# Shaping a minibinder against a DUF5666 domain-containing protein

Our target is a bacterial DUF5666 domain-containing protein.

Target sequence: MSIFALILIATFTLLEPNLSYADNTKEQRKLSVKELCLVPSTEKLKGKEVRVYGQVSSIGDKRRAFLGNRINQVVDIVLTPIKEDKTHPGCYVSCPVKVPGEVCQHVNGKLHCREITSPELKANLETISRLKGGETITVKGILKEIQIIPLHSIGGQSKYIANPILLECSILEIGK

Starting binder sequence: MSELEKKVLEMFKEFPEEKQKEIIENFKSAYKQFEENGPPADEIDPQEHMLNTQLAILKEFAAQ

Co-folded model of the target and the binder:
């Protein structure tokens, strides 16, 4: 094997991991819901924590959700673009926000449950209790994917809805 | 009926019948896509996800 081939292999190996993290600074920048919905590739953001601001479109009831092998408590928050962001596809962000409550886990075929709380979880629940819908809020969560939902025959044009899915969500603040 | 279901129904009823037919076709298409691909994640409630998708479809029709 020539020395040039060894240099190329080493260079390629060292660069690939770093290139995949080149945009890591965006984890600290806030994205609008519009910006998240217009990102054409999820590969750069997939699996990363993102901070997103948008208008509250719906607030779910407290419910159980699976997070891996656990049953956790969440409230489904859905965000849409703020009024200032006018030109965008159909767009909404799904954000099940973690709240205090009973967490259950299967251990050796038996279900074990205990109450889980923290300052972050309490803050999430407190903030949710003040929401009525329409407020702008900022959330954080792990971007799992952006689903694309094709639409048919709306005004004779092909359109779509983008639906970013965030997991392990928390509310950072009311406002941008 | 949940508040989200009520919101979807109320918004749907405001459309003329011919638009309602177009909206229903899009609801069916979204449901079919959901069946084929499965839920987006275990943490996402399938019923609320479908209702929020339906609401988003209705908002696109309202923006015409």
């Amino acid at each position: 094997m020539s020395i040039f081939a060894l240099i190329l292999i080493a260079t390629f190996t060292l660069l690939e991991p770093n290139l995949s993290y080149a945009d890591n600074t965006k984890e600290q920048r806030k994205l609008s819901v519009k910006e998240l919905c217009l990102v054409p590739s999820t590969e750069k953001l997939k699996g990363k924590e993102v901070r997103v601001y948008g208008q509250v479109s719906s607030i779910g009831d407290k419910r159980r959700a699976f997070l891996g092998n656990r049953i956790n408590q969440v409230v489904d928050i859905v965000l849409t673009p703020i009024k200032e962001d006018k030109t965008h596809p159909g767009c909404y962000v799904s954000c099940p926000v973690k709240v205090p409550g009973e967490v259950c886990q299967h251990v050796n075929g038996k279900l074990h449950c205990r109450e889980i709380t923290s300052p972050e979880l309490k803050a999430n629940l407190e903030t949710i209790s003040r929401l009525k819908g329409g407020e702008t809020i900022t959330v954080k969560g792990i971007l799992k994917e952006i689903q694309i939902i094709p639409l048919h025959s709306i005004g004779g044009q092909s359109k779509y809805i983008a639906n970013p899915i965030l997991l392990e969500c928390s509310i950072l603040e009311i406002g941008k | 009926m949940s508040e989200l279901e009520k919101k979807v129904l109320e918004m749907f009823k405001e459309f003329p019948e011919e638009k309602q037919k177009e909206i229903i076709e899009n609801f069916k298409s979204a449901y079919k896509q959901f069946e084929e691909n499965g839920p987006p994640a275990d943490e996402i409630d399938p019923q609320e996800h479908m209702l929020n998708t339906q609401l988003a479809i209705l908002k696109e029709f309202a923006a015409q």

Every structure and binding effect we discuss is a computed prediction rather than an experimental measurement.

## Trial 1: A41E

A41E, in the binder's loop, is predicted to be very harmful. The alanine rests against the target's K144 and L167. You might expect glutamate to pair with that lysine, but the variant finds no reliable binding position. Perhaps a longer, charged side chain fits poorly here. We keep the starting design.

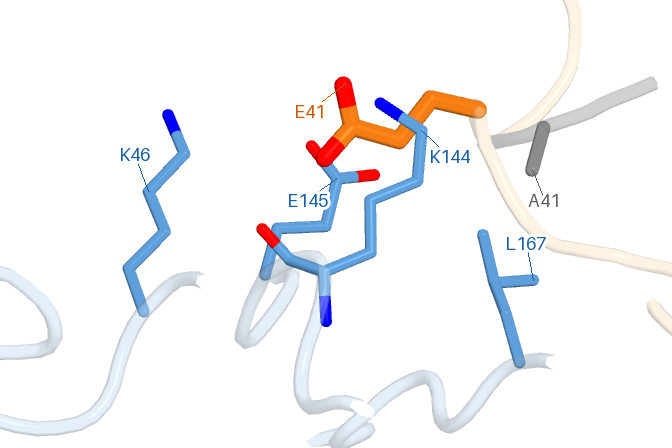
A41E laid onto the earlier design's pose near target K144, E145 and L167, with the old side chain gray, the new one orange and target residues blue. Only one of the repeated predictions is pictured each time, with dashes for its possible hydrogen bonds; only those that persist from model to model count as bonds in the text.

## Trial 2: S29T/A30I/I57Q

With S29T/A30I/I57Q, the modelled interface deteriorates sharply. The binder's S29 and A30, in helix 2, only graze the target, while I57 in helix 3 lies against the target's L151 and I161. No dependable complex emerges. A polar amide on that hydrophobic patch is a plausible cause, though we cannot separate the substitutions.

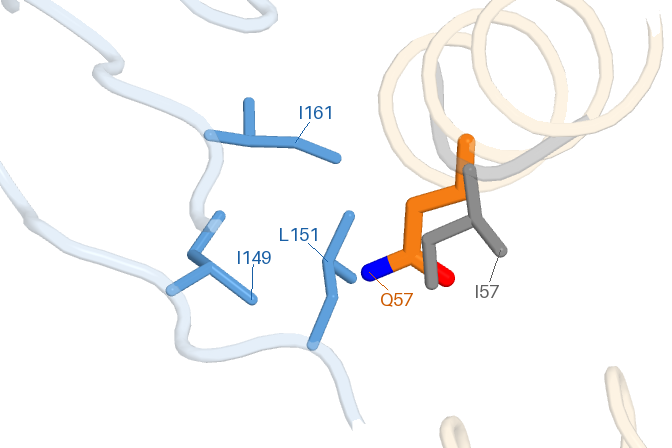
I57Q laid onto the earlier design's pose, beside target I149, L151 and I161.

## Trial 3: E43Q/H49Y/E60R

E43Q/H49Y/E60R is predicted to be severely harmful. Beforehand, the binder's loop residue E43 hydrogen-bonds through its backbone to the target's R63. In helix 3, H49 bonds to target Q147, and E60 touches target G90, L151 and I161. A bulkier ring or a reversed charge could upset this arrangement, but we have no trustworthy pose to inspect. The starting design remains the running best.

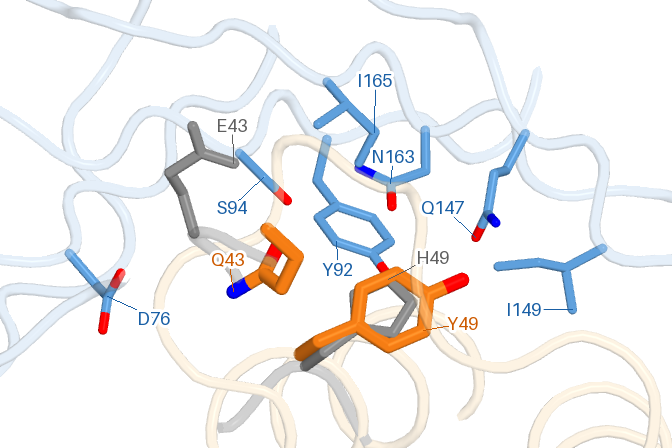
E43Q and H49Y laid onto the earlier design's pose, with target D76, Y92, Q147 and I165.

## Trial 4: S29Y/T53V/F61Y

With S29Y/T53V/F61Y, the modelled interface improves. In helix 2, serine hardly reaches the target, whereas Y29 lies along its P150, L151 and H152. In helix 3, V53 gives up threonine's hydrogen bond to target Y92 but stays against I149, and Y61 keeps phenylalanine's contact with target I154.

Elsewhere, the binder's Q33 moves its hydrogen bond from the target's I148 backbone to that of P150, and binder E60 gains a salt bridge with target K159. Fuller coverage of a largely nonpolar stretch may explain the gain, although the credit belongs to the set. We carry all three forward.

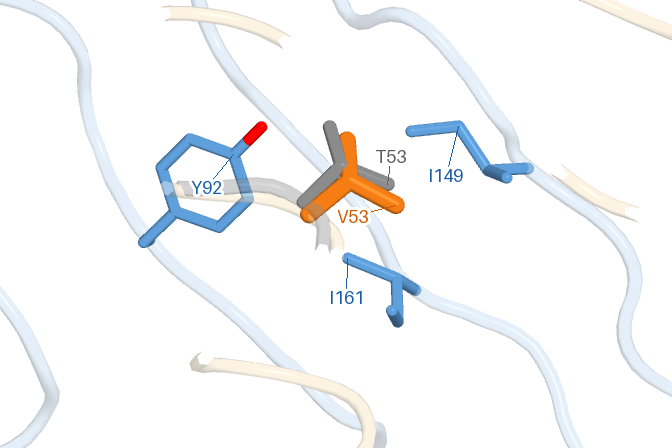
T53V beside target Y92, I149 and I161.

## Trial 5: I44D

I44D is predicted to be helpful. The isoleucine in the binder's loop touches target I165, while the aspartate sits against target F66. Now watch its neighbours. Binder D42 gains a backbone-to-backbone hydrogen bond with F66, and binder E43 forms a salt bridge with target R63, as P40 and A41 give up some packing.

The substitution seems to let the loop settle along the edge of a target strand, where nearby arginines suit its negative charge. This becomes the running best.

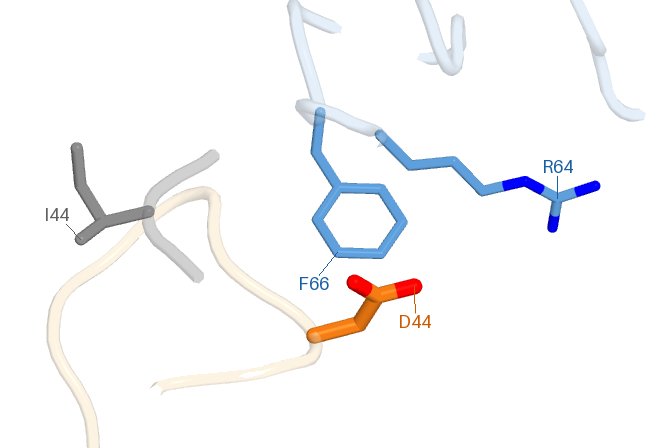
I44D near target R64 and F66, with the old binder laid onto the new pose.

## Trial 6: Q33Y/D42G/D45A

The modelled interface deteriorates greatly under Q33Y/D42G/D45A. In helix 2, Y33 covers target I149 and P150, bonding to the backbone of I148 where glutamine bonds to that of P150. In the loop, A45 reaches target R63, while D45 has no lasting partner. But G42 loses both the aspartate's salt bridge with R63 and its backbone bond to target F66. Those losses may outweigh the added packing, and we keep none of these substitutions.

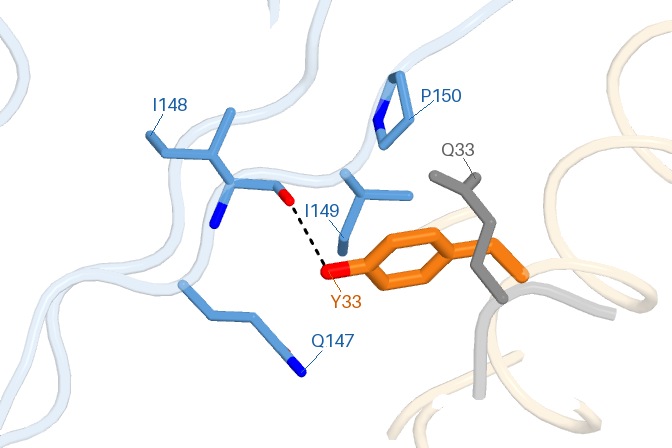
Q33Y beside target I148, I149 and P150.

## Trial 7: A41E/K59R/E60Q

A41E/K59R/E60Q is predicted to be strongly harmful. In helix 3, R59 keeps lysine's hydrogen bond to target S57 and also reaches T80. Q60 trades glutamate's bond to the target's G90 backbone for one to the Y160 backbone, and touches P89 and G90.

In the loop, E41 loses even alanine's faint contact with target K144. New salt bridges appear nearby, but binder D42 lets go of the target's F66 backbone and binder E43 leaves R63. Given the first trial, we might suspect A41E. The running best stands.

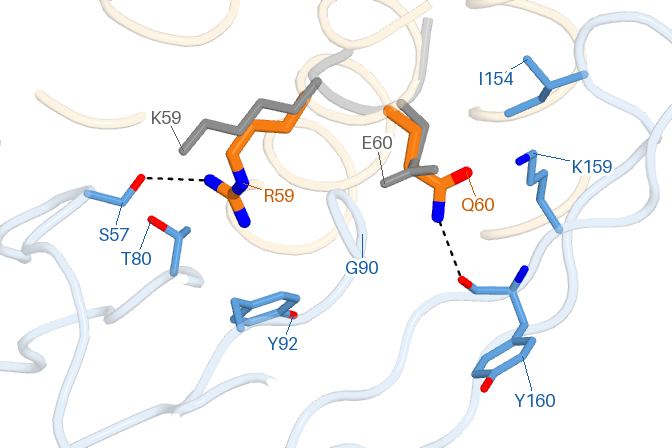
E60Q and K59R with target S57, T80, G90 and Y160.

## Trial 8: F34L/K59R/E60Q

F34L/K59R/E60Q is predicted to be helpful. The binder's R59 and Q60 make the same contacts we just saw. In helix 2, F34 has no consistent target contact, whereas L34 settles against target I149, a natural match of aliphatic side chains. Binder I57 also gains contact with target I161, and binder D44 with target R64.

So K59R/E60Q can be part of an improvement, which strengthens our suspicion of A41E, though we cannot tell which substitution supplies this gain. All three join the running best.

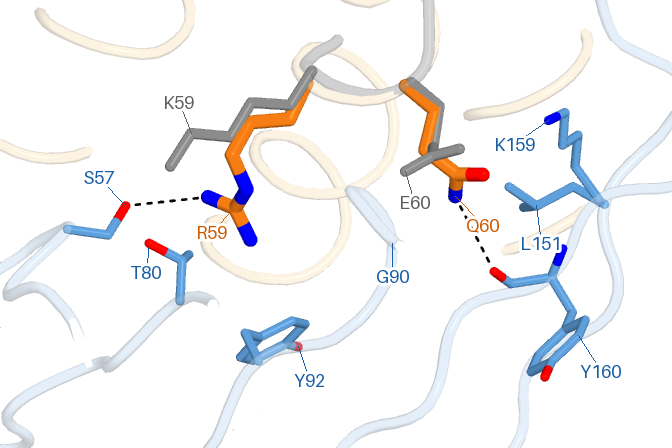
E60Q and K59R among target S57, T80, G90, L151 and Y160.

## Trial 9: Q33Y/A41E/P46A

With Q33Y/A41E/P46A, the modelled interface deteriorates. Again the binder's Y33 covers target I149 and P150 and shifts the hydrogen bond from the P150 backbone to that of I148. E41, like alanine, only brushes target K144, and position 46 in helix 3 makes no lasting contact as either residue. The contacts offer no clear explanation, and we set this variant aside.

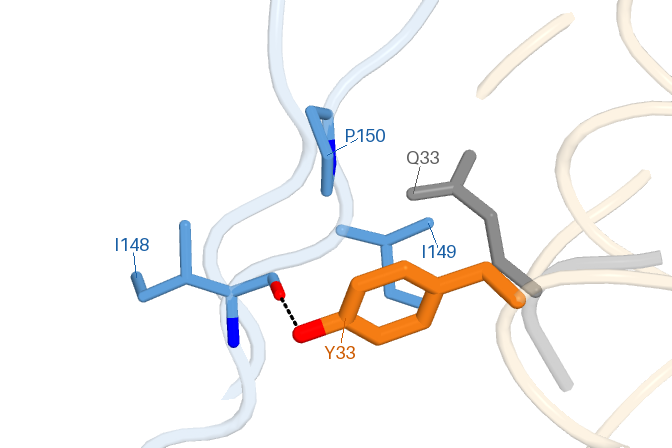
Q33Y against target I148, I149 and P150.

## Trial 10: D42G

On its own, D42G is predicted to be very harmful. The binder's aspartate pairs with target R63, bonds backbone to backbone with F66 and rests on L167. With glycine, no convincing pose remains. Glycine can still make backbone hydrogen bonds, so the likely costs are the missing side chain and a floppier loop. We retain D42.

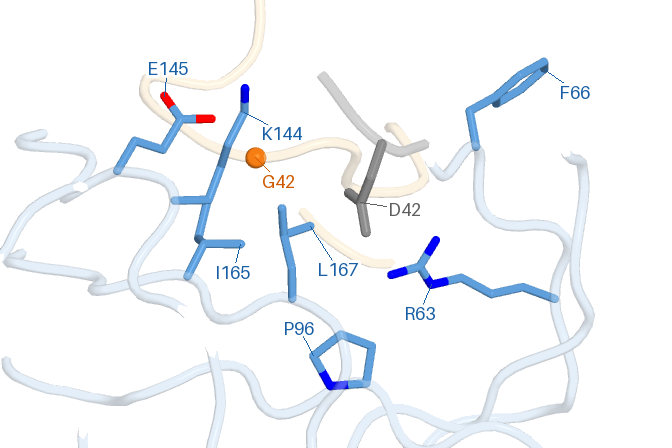
D42G laid onto the earlier design's pose, near target R63, F66 and L167.

## Trial 11: Y29Q/L34N/E43W

Y29Q/L34N/E43W is predicted to be harmful. Of tyrosine's target partners, P150, L151 and H152, the binder's Q29 keeps only H152. N34 loses leucine's contact with target I149, and binder Q33 loses its bond to the target's P150 backbone. In the loop, W43 stays on target R63 and adds D76. The result fits a preference for nonpolar surface on helix 2, though the tryptophan may also contribute. The running best is unchanged.

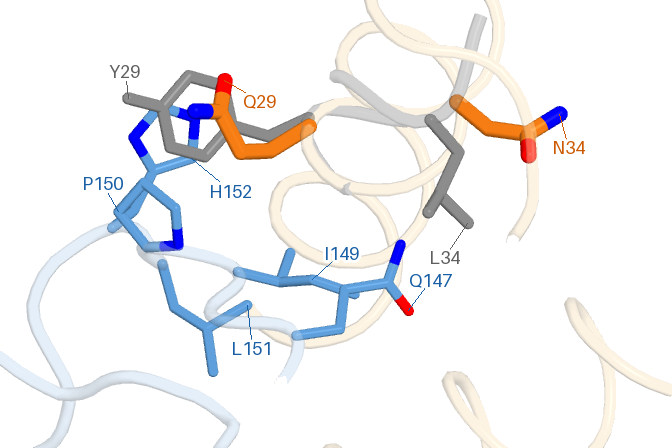
Y29Q and L34N facing target I149, P150, L151 and H152.

## Trial 12: A41E/D42G/E43P

Under A41E/D42G/E43P, the modelled interface deteriorates. The binder's E41 now bonds through its backbone to target K144. P43, replacing a glutamate that rests on target R63, makes a backbone bond to that arginine and touches A65 and L167. However, G42 loses aspartate's hold on target R63 and F66, and binder D44 loses its salt bridge with target R64.

The setback is smaller than with D42G alone, perhaps because proline stiffens the loop in another arrangement. We still keep the running best.

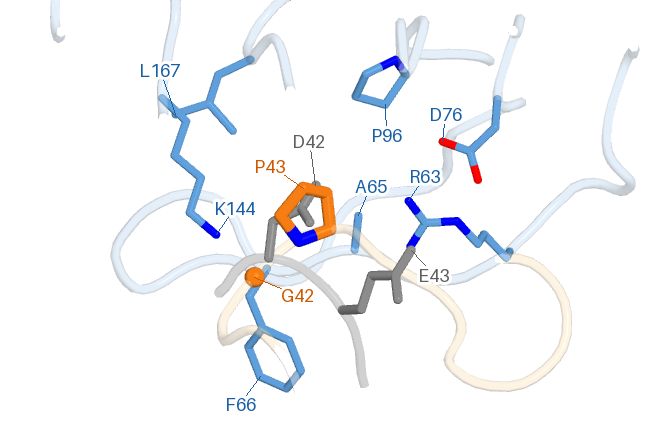
E43P and D42G near target R63, A65, F66 and L167.

## Trial 13: A41E

Made alone on the current running best, A41E is predicted to be severely harmful. The binder's alanine only skims target K144, yet with glutamate the complex has no reliable pose. So slight a contact cannot explain this. Every variant carrying E41 so far falls behind, by differing amounts, which suggests an effect on the loop's shape. Alanine stays.

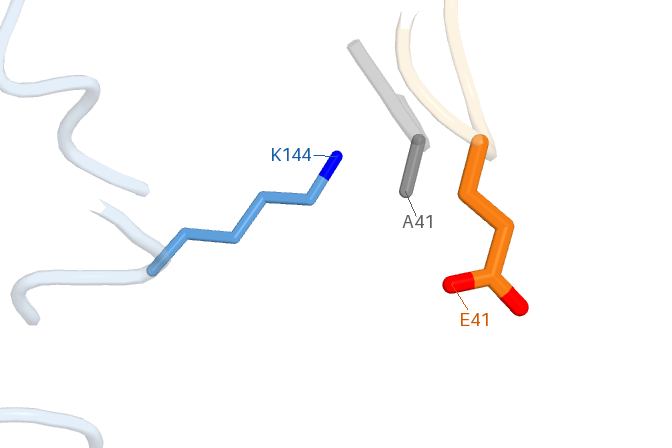
A41E beside target K144.

## Trial 14: E48H/Q60I/A63Q

The modelled interface deteriorates sharply with E48H/Q60I/A63Q, all in helix 3. The binder's E48 sits near the target's acidic D61 and D76, while bonding to the D61 backbone. H48 removes that like-charge pairing and bonds to D76 instead. But I60, though still on target P89 and G90, cannot make glutamine's bond to the Y160 backbone, and Q63 loses alanine's contact with P89. Binder Q64 also leaves target I154. A loosened helix end may be the cost, and we carry nothing forward.

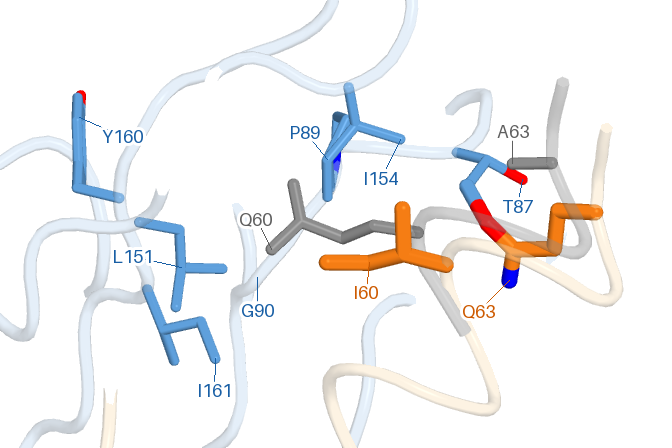
Q60I and A63Q near target T87, P89, G90 and Y160.

## Trial 15: Q64E

Q64E, at the binder's C-terminus, is predicted to be harmful. Both side chains lie against target I154, so the contacts do not account for the difference. Possibly a charge is less welcome than a neutral amide beside that hydrophobic residue. We keep glutamine.

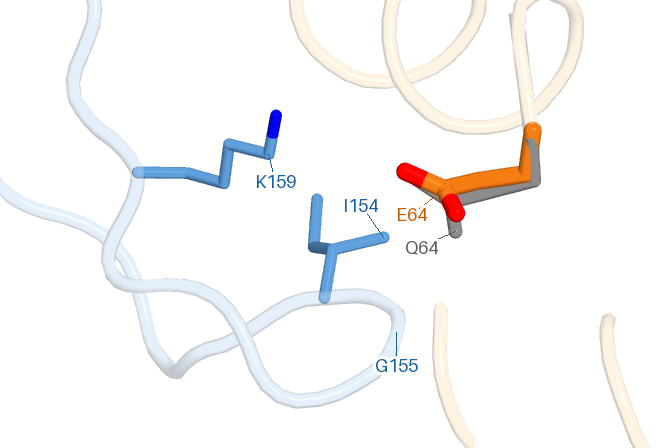
Q64E near target I154, G155 and K159.

## Trial 16: Q33R/E48M/A56P

Q33R/E48M/A56P is predicted to be highly harmful. The binder's R33 loses glutamine's bond to the target's P150 backbone. M48 leaves target G60 and D61 for R63, and P56 touches target S58 in place of alanine's partners, Y92 and I161. The whole binder shifts, and its K7 and L34 lose target S57 and I149, respectively. Proline in the middle of helix 3 may distort it, though no trial isolates that substitution.

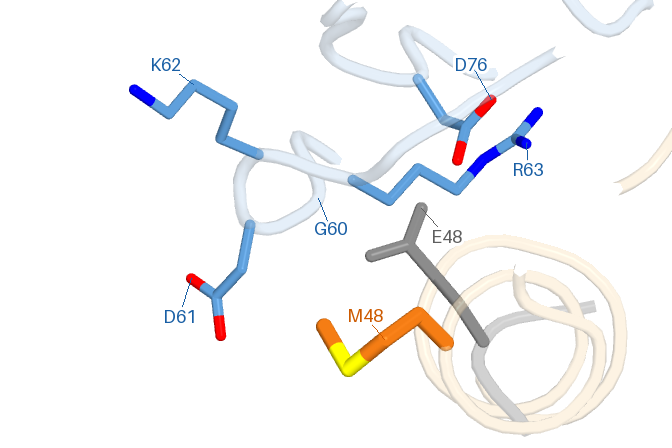
E48M near target G60, D61, R63 and D76.

## The resulting design

The overall best comes from trial 8 and carries S29Y/F34L/I44D/T53V/K59R/E60Q/F61Y. Its modelled interface is confidently placed and greatly improved over the start.

Final binder sequence: MSELEKKVLEMFKEFPEEKQKEIIENFKYAYKQLEENGPPADEDDPQEHMLNVQLAILRQYAAQ

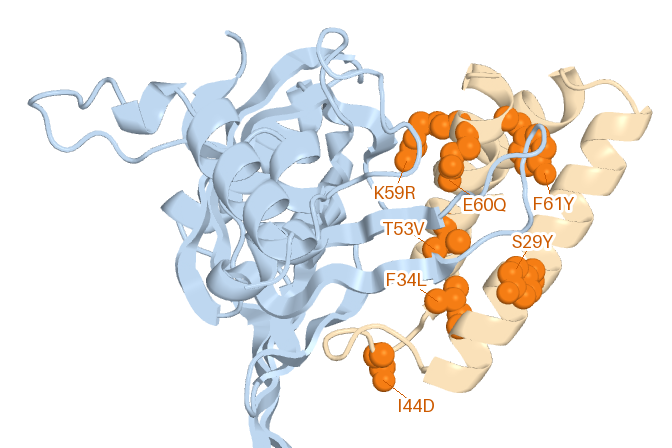
The whole final complex, with the target pale blue, the binder pale orange and side chains that differ from the start as orange spheres.

## What this target wants

The predictions favor nonpolar coverage of the target's I149 to I154 stretch, along with its Y92 and I161. The binder supplies this with aromatic Y29 and Y61, aliphatic L34, V53 and I57, and small A56. Several of these arrive together or are never changed alone, so their individual worth remains uncertain.

Around that surface, the favored design places hydrogen-bonding side chains. Binder K7 and R59 meet target S57, N52 meets S58, and H49 meets Q147, while N26, Q33 and Q60 reach the target's backbone at H152, P150 and Y160.

The clearest evidence from single substitutions concerns the binder's loop. There the predictions favor small A41, followed by aspartates at 42 and 44 that pair with target R63 and R64 and lie along F66.

They disfavor glutamate at binder positions 41 and 64, and glycine at 42. More tentatively, they argue against polar amides at 29, 34 and 57, replacing Q33, and proline at 56. Even the like charges around binder E48 may be tolerable, since both variants that replace it, each with other substitutions, are predicted to fare far worse.